Biochemist: The target is BepR, an HTH-type transcriptional repressor from Mycobacteriaceae: MPRALTREELQAQTREIVLVAAEKVFLQKGFHATTVAQIAAEAGRTQGSIYSNFESKDALCQQLLQIHYEGWLTQVALAVMAKESAADKLAIVETKWRVLSGETDWIGLTAEYLLAVRHDPEQAQLIRENVTGLQAGVKAVFAGQLEADGIAALEHPILDDAVAAIVATGMGLVVNHMLGLVEPDQSTSVFMQTLETWRDRLSSSP

The starting nanobody is: QVQLVETGGGLVQPGGSLRLSCTASGFKFKYFFETWYRQAPGKQRELVAVIGNKLSVPNYTDSVRGRFTISRDNTKNMVYLQMNSLKPEDTAVYYCNVLGNKSWGQGTQVTVSS

How does it sit?

Structural biologist: Against a largely helical surface. The binder's Tyr31 and Phe33 cover a patch around the target's Gly137, while its CDR2 lies along Glu70, Thr74 and Leu78. Binder residues Thr35, Tyr37, Leu47 and Leu99 meet the target's Met81, and Lys28 and Phe29 reach the target's Glu155 and Leu154. Numbering runs sequentially along each chain, with no antibody scheme. All structures and binding outcomes here are computed, with no experimental support.

Biochemist: The best design so far is our template. In the first trial, is G52R with V57S worse at binding?

Structural biologist: Yes, it is predicted to be far worse, with no reliable pose. The binder's Gly52 grazes the target's Glu70 and Thr74, and Val57 rests on Glu70 and Gly71. Arginine may crowd that space, or serine may give up useful packing.

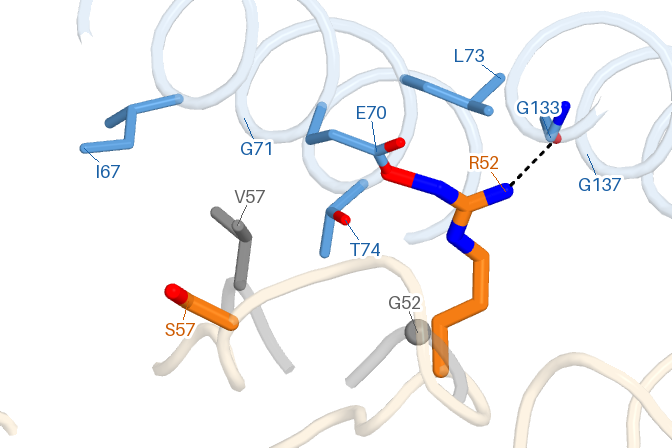
G52R and V57S near the target's Glu70, Gly71 and Thr74, with old side chains gray, new ones orange and target residues blue. Dashes in these pictures mark polar contacts in a single prediction; some don't hold up in repeat predictions, and the text doesn't count them.

Biochemist: Would you keep V50N or drop it?

Structural biologist: Drop it; predicted binding suffers badly, and no convincing complex forms. The binder's Val50 sits against the target's Thr74 and Leu78, where a polar amide probably sheds water without finding hydrogen-bond partners.

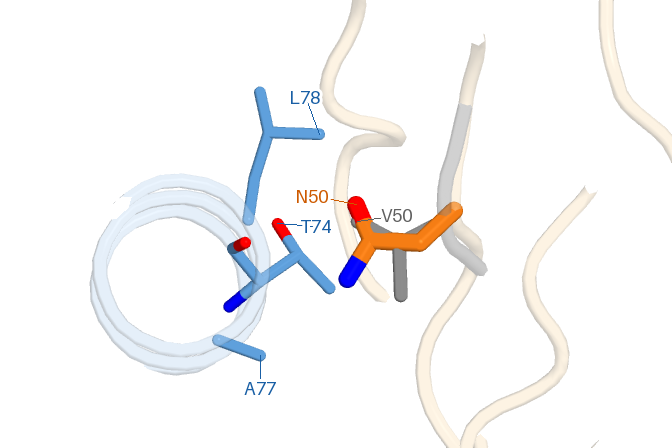
V50N laid onto the template's pose, beside the target's Thr74, Ala77 and Leu78.

Biochemist: How would S56L change the interaction?

Structural biologist: By prediction, hardly at all, so the template stays. The binder's Ser56 only brushes the target's Glu70, and leucine finds no lasting partner. Phe29 also leaves the target's Leu154, and Val57 its Gly71, at no evident cost.

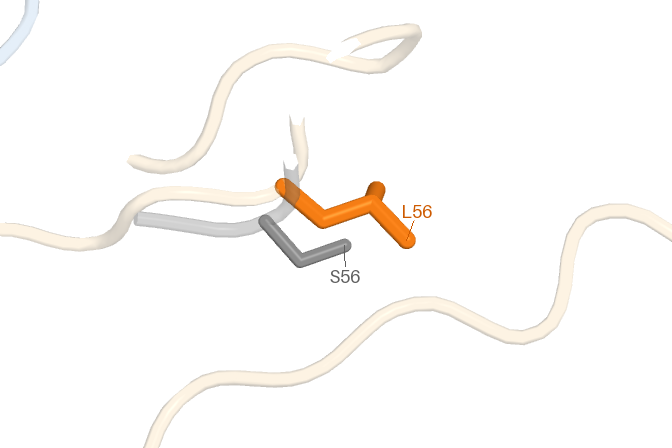
S56L, with no target residue near enough to draw.

Biochemist: How does F29V with L55R look?

Structural biologist: Very poor; modelled binding collapses, leaving no dependable pose. In the template, Phe29 touches the target's Leu154, while Leu55 lies against Gln66 and Glu70 and hydrogen-bonds to the latter through the backbone. Since the Phe29 contact seems dispensable, I suspect the arginine, though neither substitution appears alone.

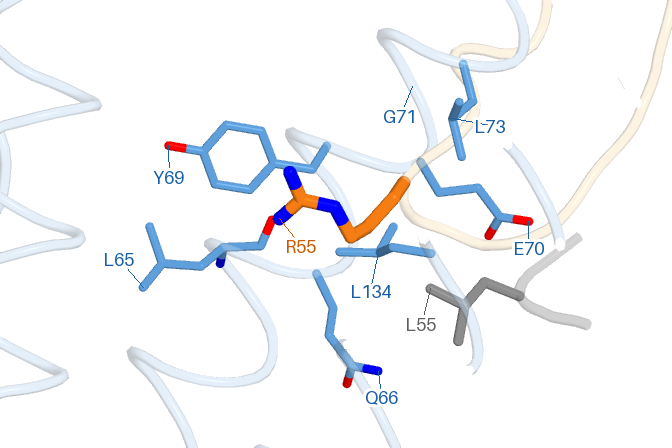
L55R laid onto the template's pose, near the target's Gln66, Tyr69 and Glu70.

Biochemist: Would K54H outcompete the template?

Structural biologist: Plausibly not; the predictions are evenly matched. The binder's Lys54 skims the target's Glu70, Glu129 and Gly133, whereas histidine settles against Gly133. Despite the nearby acids, the lysine's charge apparently contributes little.

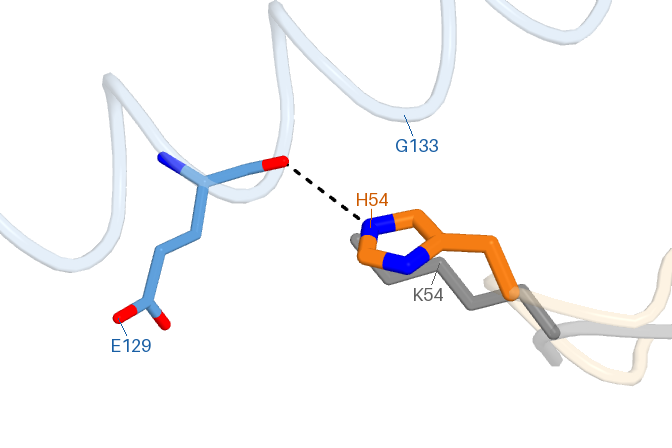
K54H beside the target's Glu129 and Gly133.

Biochemist: Does F29L with N59I loosen the binder's hold?

Structural biologist: Yes, the predicted hold is greatly reduced, and the pose becomes uncertain. Besides altering the Leu154 contact, this replaces the binder's Asn59, which lies on the target's Thr74 and Leu78. Branched isoleucine may fit badly there, but the blame cannot be divided.

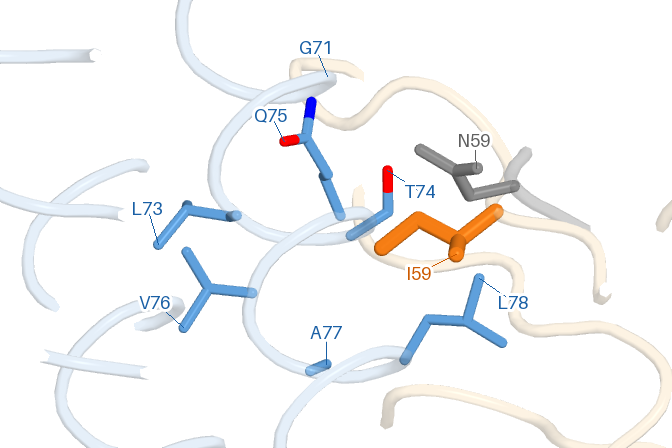
N59I laid onto the template's pose, near the target's Thr74, Gln75 and Leu78.

Biochemist: Is V50Y a worse binder than the template?

Structural biologist: Yes, far worse in the prediction, with no trustworthy placement. A tyrosine ring is probably too large for the space valine fills against the target's Thr74 and Leu78.

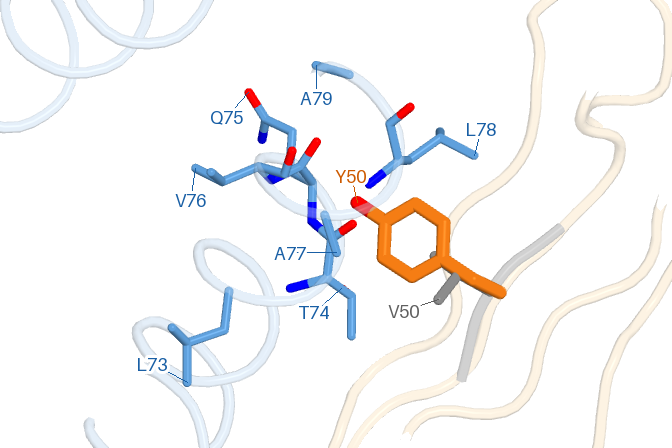
V50Y laid onto the template's pose, facing the target's Thr74, Ala77 and Leu78.

Biochemist: Keep F33D or drop it?

Structural biologist: Drop it; computed binding falls sharply and no clear pose survives. The binder's Phe33 covers the target's Leu73, Thr74, Gly137, Ala140 and Val141. Aspartate would put a charge on that mostly nonpolar patch, which is likely costly.

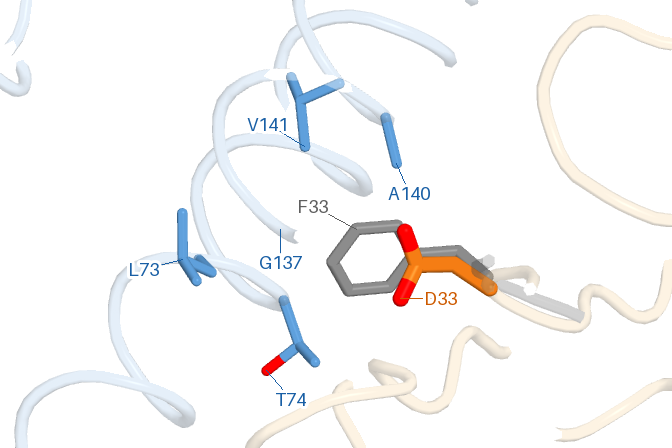
F33D laid onto the template's pose, among the target's Leu73, Thr74, Gly137, Ala140 and Val141.

Biochemist: What would Y31T with F33N do to the interaction?

Structural biologist: It is expected to weaken it severely, leaving the pose unresolved. The binder's Tyr31 lies over the target's Gly133, Ala136 and Gly137, next to Phe33. Two small polar side chains probably cannot cover the surface those rings occupy.

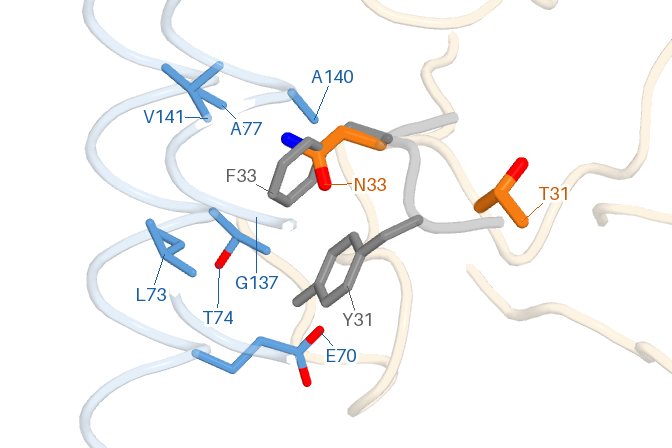
Y31T and F33N laid onto the template's pose, near the target's Leu73, Thr74 and Gly137.

Biochemist: How does V50L look for binding?

Structural biologist: Unremarkable, with predicted binding about unchanged. Leucine keeps valine's contacts with the target's Thr74 and Leu78. Nearby, the binder's Asn59 gains a hydrogen bond to Thr74, while Phe33 loses Ala140 and Val141. Position 50 seems to need a modest aliphatic side chain, and the template keeps valine.

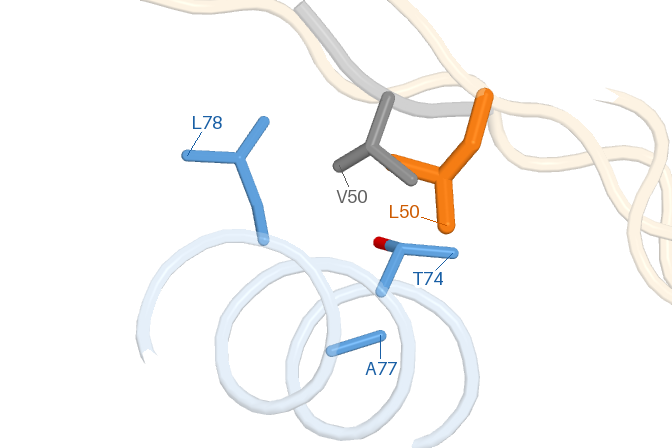
V50L beside the target's Thr74, Ala77 and Leu78.

Biochemist: Would G100R beat the template to the target?

Structural biologist: No, it is predicted to lose heavily, with no credible pose. The binder's Gly100, in CDR3, passes close to the target's Gly144, Glu147 and Ala148. Arginine might seem a partner for that glutamate, but there may be no room, or the loop may need glycine's flexibility.

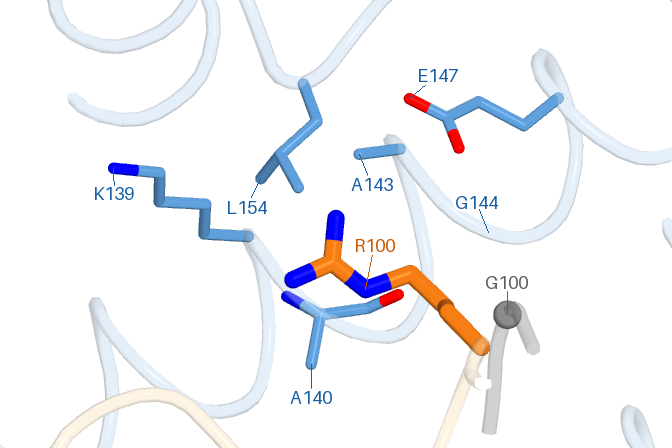
G100R near the target's Ala143, Gly144 and Glu147.

Biochemist: Does Y31H reduce the hold?

Structural biologist: No, the modelled hold is much the same, so the template stands. Histidine makes none of tyrosine's steady contacts with the target's Gly133, Ala136 and Gly137. However, the binder's Val57 gains a backbone hydrogen bond to Glu70, and Lys102 a salt bridge to Glu147, which may compensate.

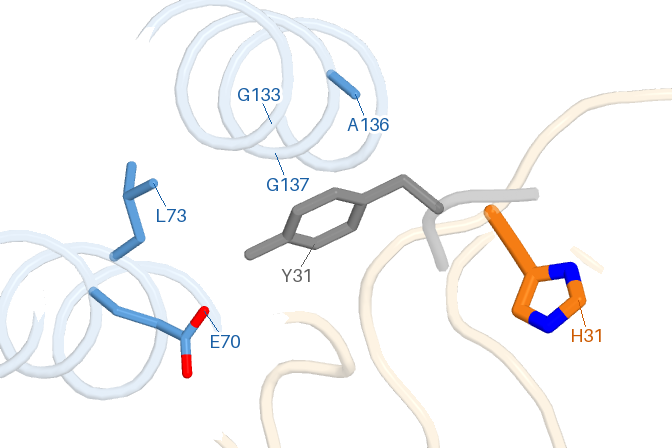
Y31H near the target's Gly133, Ala136 and Gly137.

Biochemist: Is F33G with I51P worse than the template?

Structural biologist: Yes, predicted binding is far worse, and the binder cannot be placed reliably. Glycine removes the ring covering the target's Leu73 and Gly137. The binder's Ile51 scarcely reaches Thr74, but proline could distort its strand, so either substitution could be responsible.

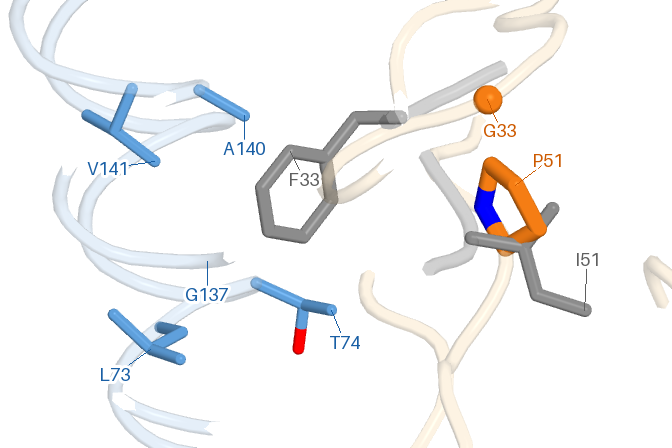
F33G and I51P laid onto the template's pose, near the target's Leu73, Thr74 and Gly137.

Biochemist: Would you keep Y31F with F33I?

Structural biologist: Either way; predicted binding barely shifts, and the pair is not carried forward. Ile33 retains only the target's Leu73 from phenylalanine's contacts, while Phe31 spreads across Glu70, Leu73, Gly133 and Gly137. The binder's Ser56 and Val57 add backbone hydrogen bonds to Glu70. Hydrophobic coverage can apparently be redistributed between positions 31 and 33.

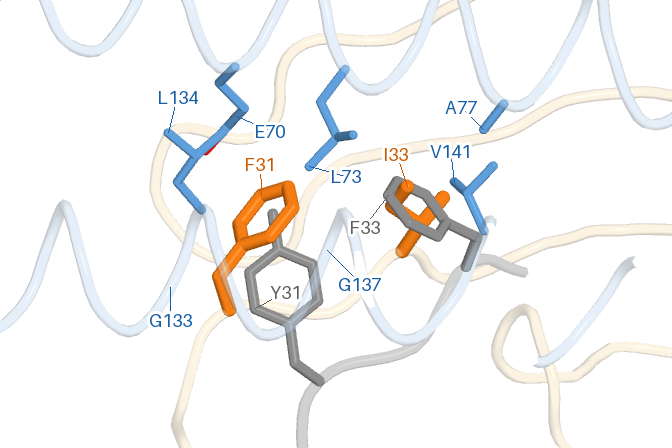
Y31F and F33I near the target's Glu70, Leu73, Gly133 and Gly137.

Biochemist: How would Y31G affect the interaction?

Structural biologist: It would weaken it, according to the prediction. Of tyrosine's contacts, only a light touch on the target's Ala136 remains, though the binder's Asn53 gains a hydrogen bond to the Gly133 backbone. Histidine gives up that packing without penalty, so lost contacts cannot be the whole explanation. Glycine may also loosen CDR1.

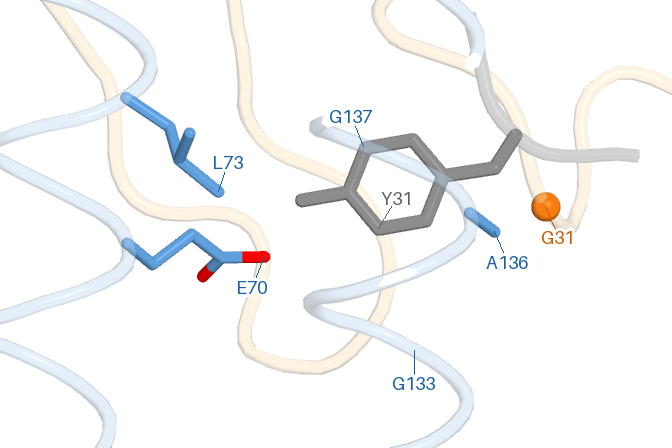
Y31G near the target's Gly133, Ala136 and Gly137.

Biochemist: And how does G52H with L99K look?

Structural biologist: Poor; computed binding deteriorates. His52 merely skims the target's Ala136, Gly137 and Ala140, instead of Glu70 and Thr74. Lys99 keeps leucine's contacts with Met81 and Val141, adds Gly144 and hydrogen-bonds to Gln145. Meanwhile, the binder's Tyr37 loses Met81, and Lys102 its bond to Glu147. These mixed contacts do not clearly explain the decline.

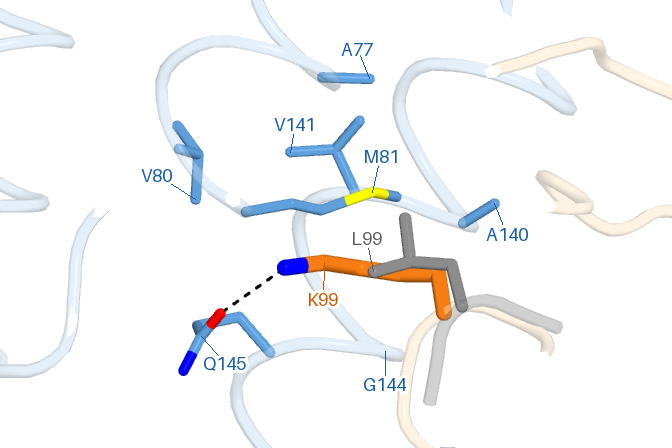
L99K near the target's Met81, Val141, Gly144 and Gln145.

Biochemist: Would F33Y with K54T outcompete the template?

Structural biologist: Plausibly yes; it is predicted to bind better and becomes the template. Tyr33 retains the target's Leu73, Thr74 and Gly137 but releases Ala140 and Val141. Unlike the loosely placed lysine, Thr54 rests on Gln66 and makes a backbone hydrogen bond to Glu70, as Ser56 and Val57 now do. The binder's Thr35 and Tyr37 leave Met81. A better seated CDR2 may explain the gain, but neither substitution can claim it alone.

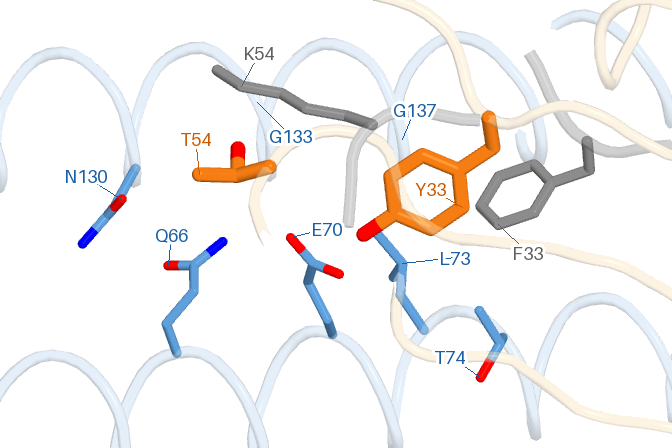
F33Y and K54T near the target's Gln66, Glu70, Leu73, Thr74 and Gly137.

Biochemist: Does adding F32Y reduce the hold?

Structural biologist: No, the predicted hold becomes much firmer, and it is carried forward. The binder's Phe32 has no steady target contact, whereas Tyr32 lies against Ile151 and Leu154 and hydrogen-bonds to Glu155. The binder's Val2 and Val98 also reach Ile151, and Thr54 gains a hydrogen bond to Gln66. The added hydroxyl plausibly anchors the ring and helps a hydrophobic cluster form.

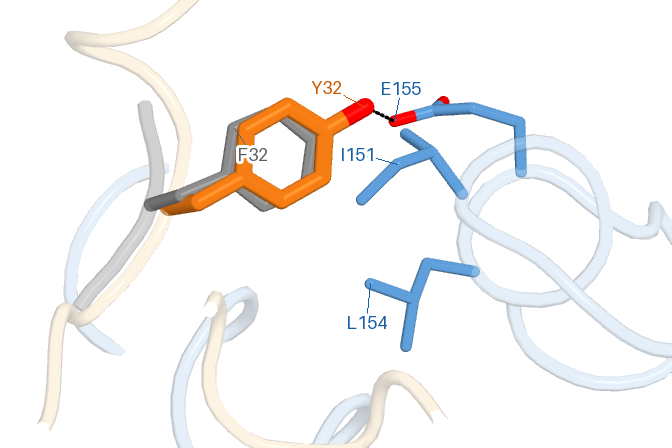
F32Y beside the target's Ile151, Leu154 and Glu155.

Biochemist: Which design is best overall?

Structural biologist: The one carrying F32Y, F33Y and K54T, which has a confidently modelled interface and is predicted to bind far better than the start: QVQLVETGGGLVQPGGSLRLSCTASGFKFKYYYETWYRQAPGKQRELVAVIGNTLSVPNYTDSVRGRFTISRDNTKNMVYLQMNSLKPEDTAVYYCNVLGNKSWGQGTQVTVSS

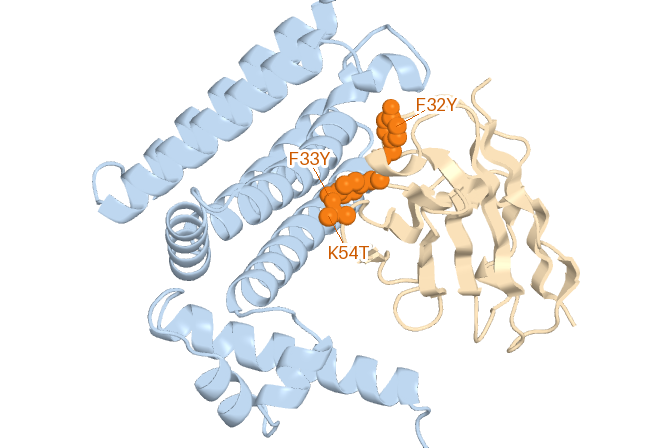
The final complex, with the target pale blue, the binder pale orange and side chains that differ from the start as orange spheres.

Biochemist: So what does this target want from a binder?

Structural biologist: The predictions favor three areas of contact. One is tyrosine at binder position 32, bonding to the target's Glu155 and sharing Ile151 with Val2, Phe27, Val98 and Asn101. Another is a hydrophobic center: a large side chain at 33, preferably a ring, over the target's Leu73 and Gly137, valine or leucine at 50 against Thr74 and Leu78, and Leu47 and Asn59 alongside. The third is the CDR2 stretch from 53 to 57, making backbone hydrogen bonds to the target's Glu70, with threonine at 54 engaging Gln66.

They disfavor aspartate at 33, asparagine or tyrosine at 50, glycine at 31 and arginine at 100. Small side chains at 33 and bulky ones at 52 also look risky, though that evidence comes mainly from paired substitutions.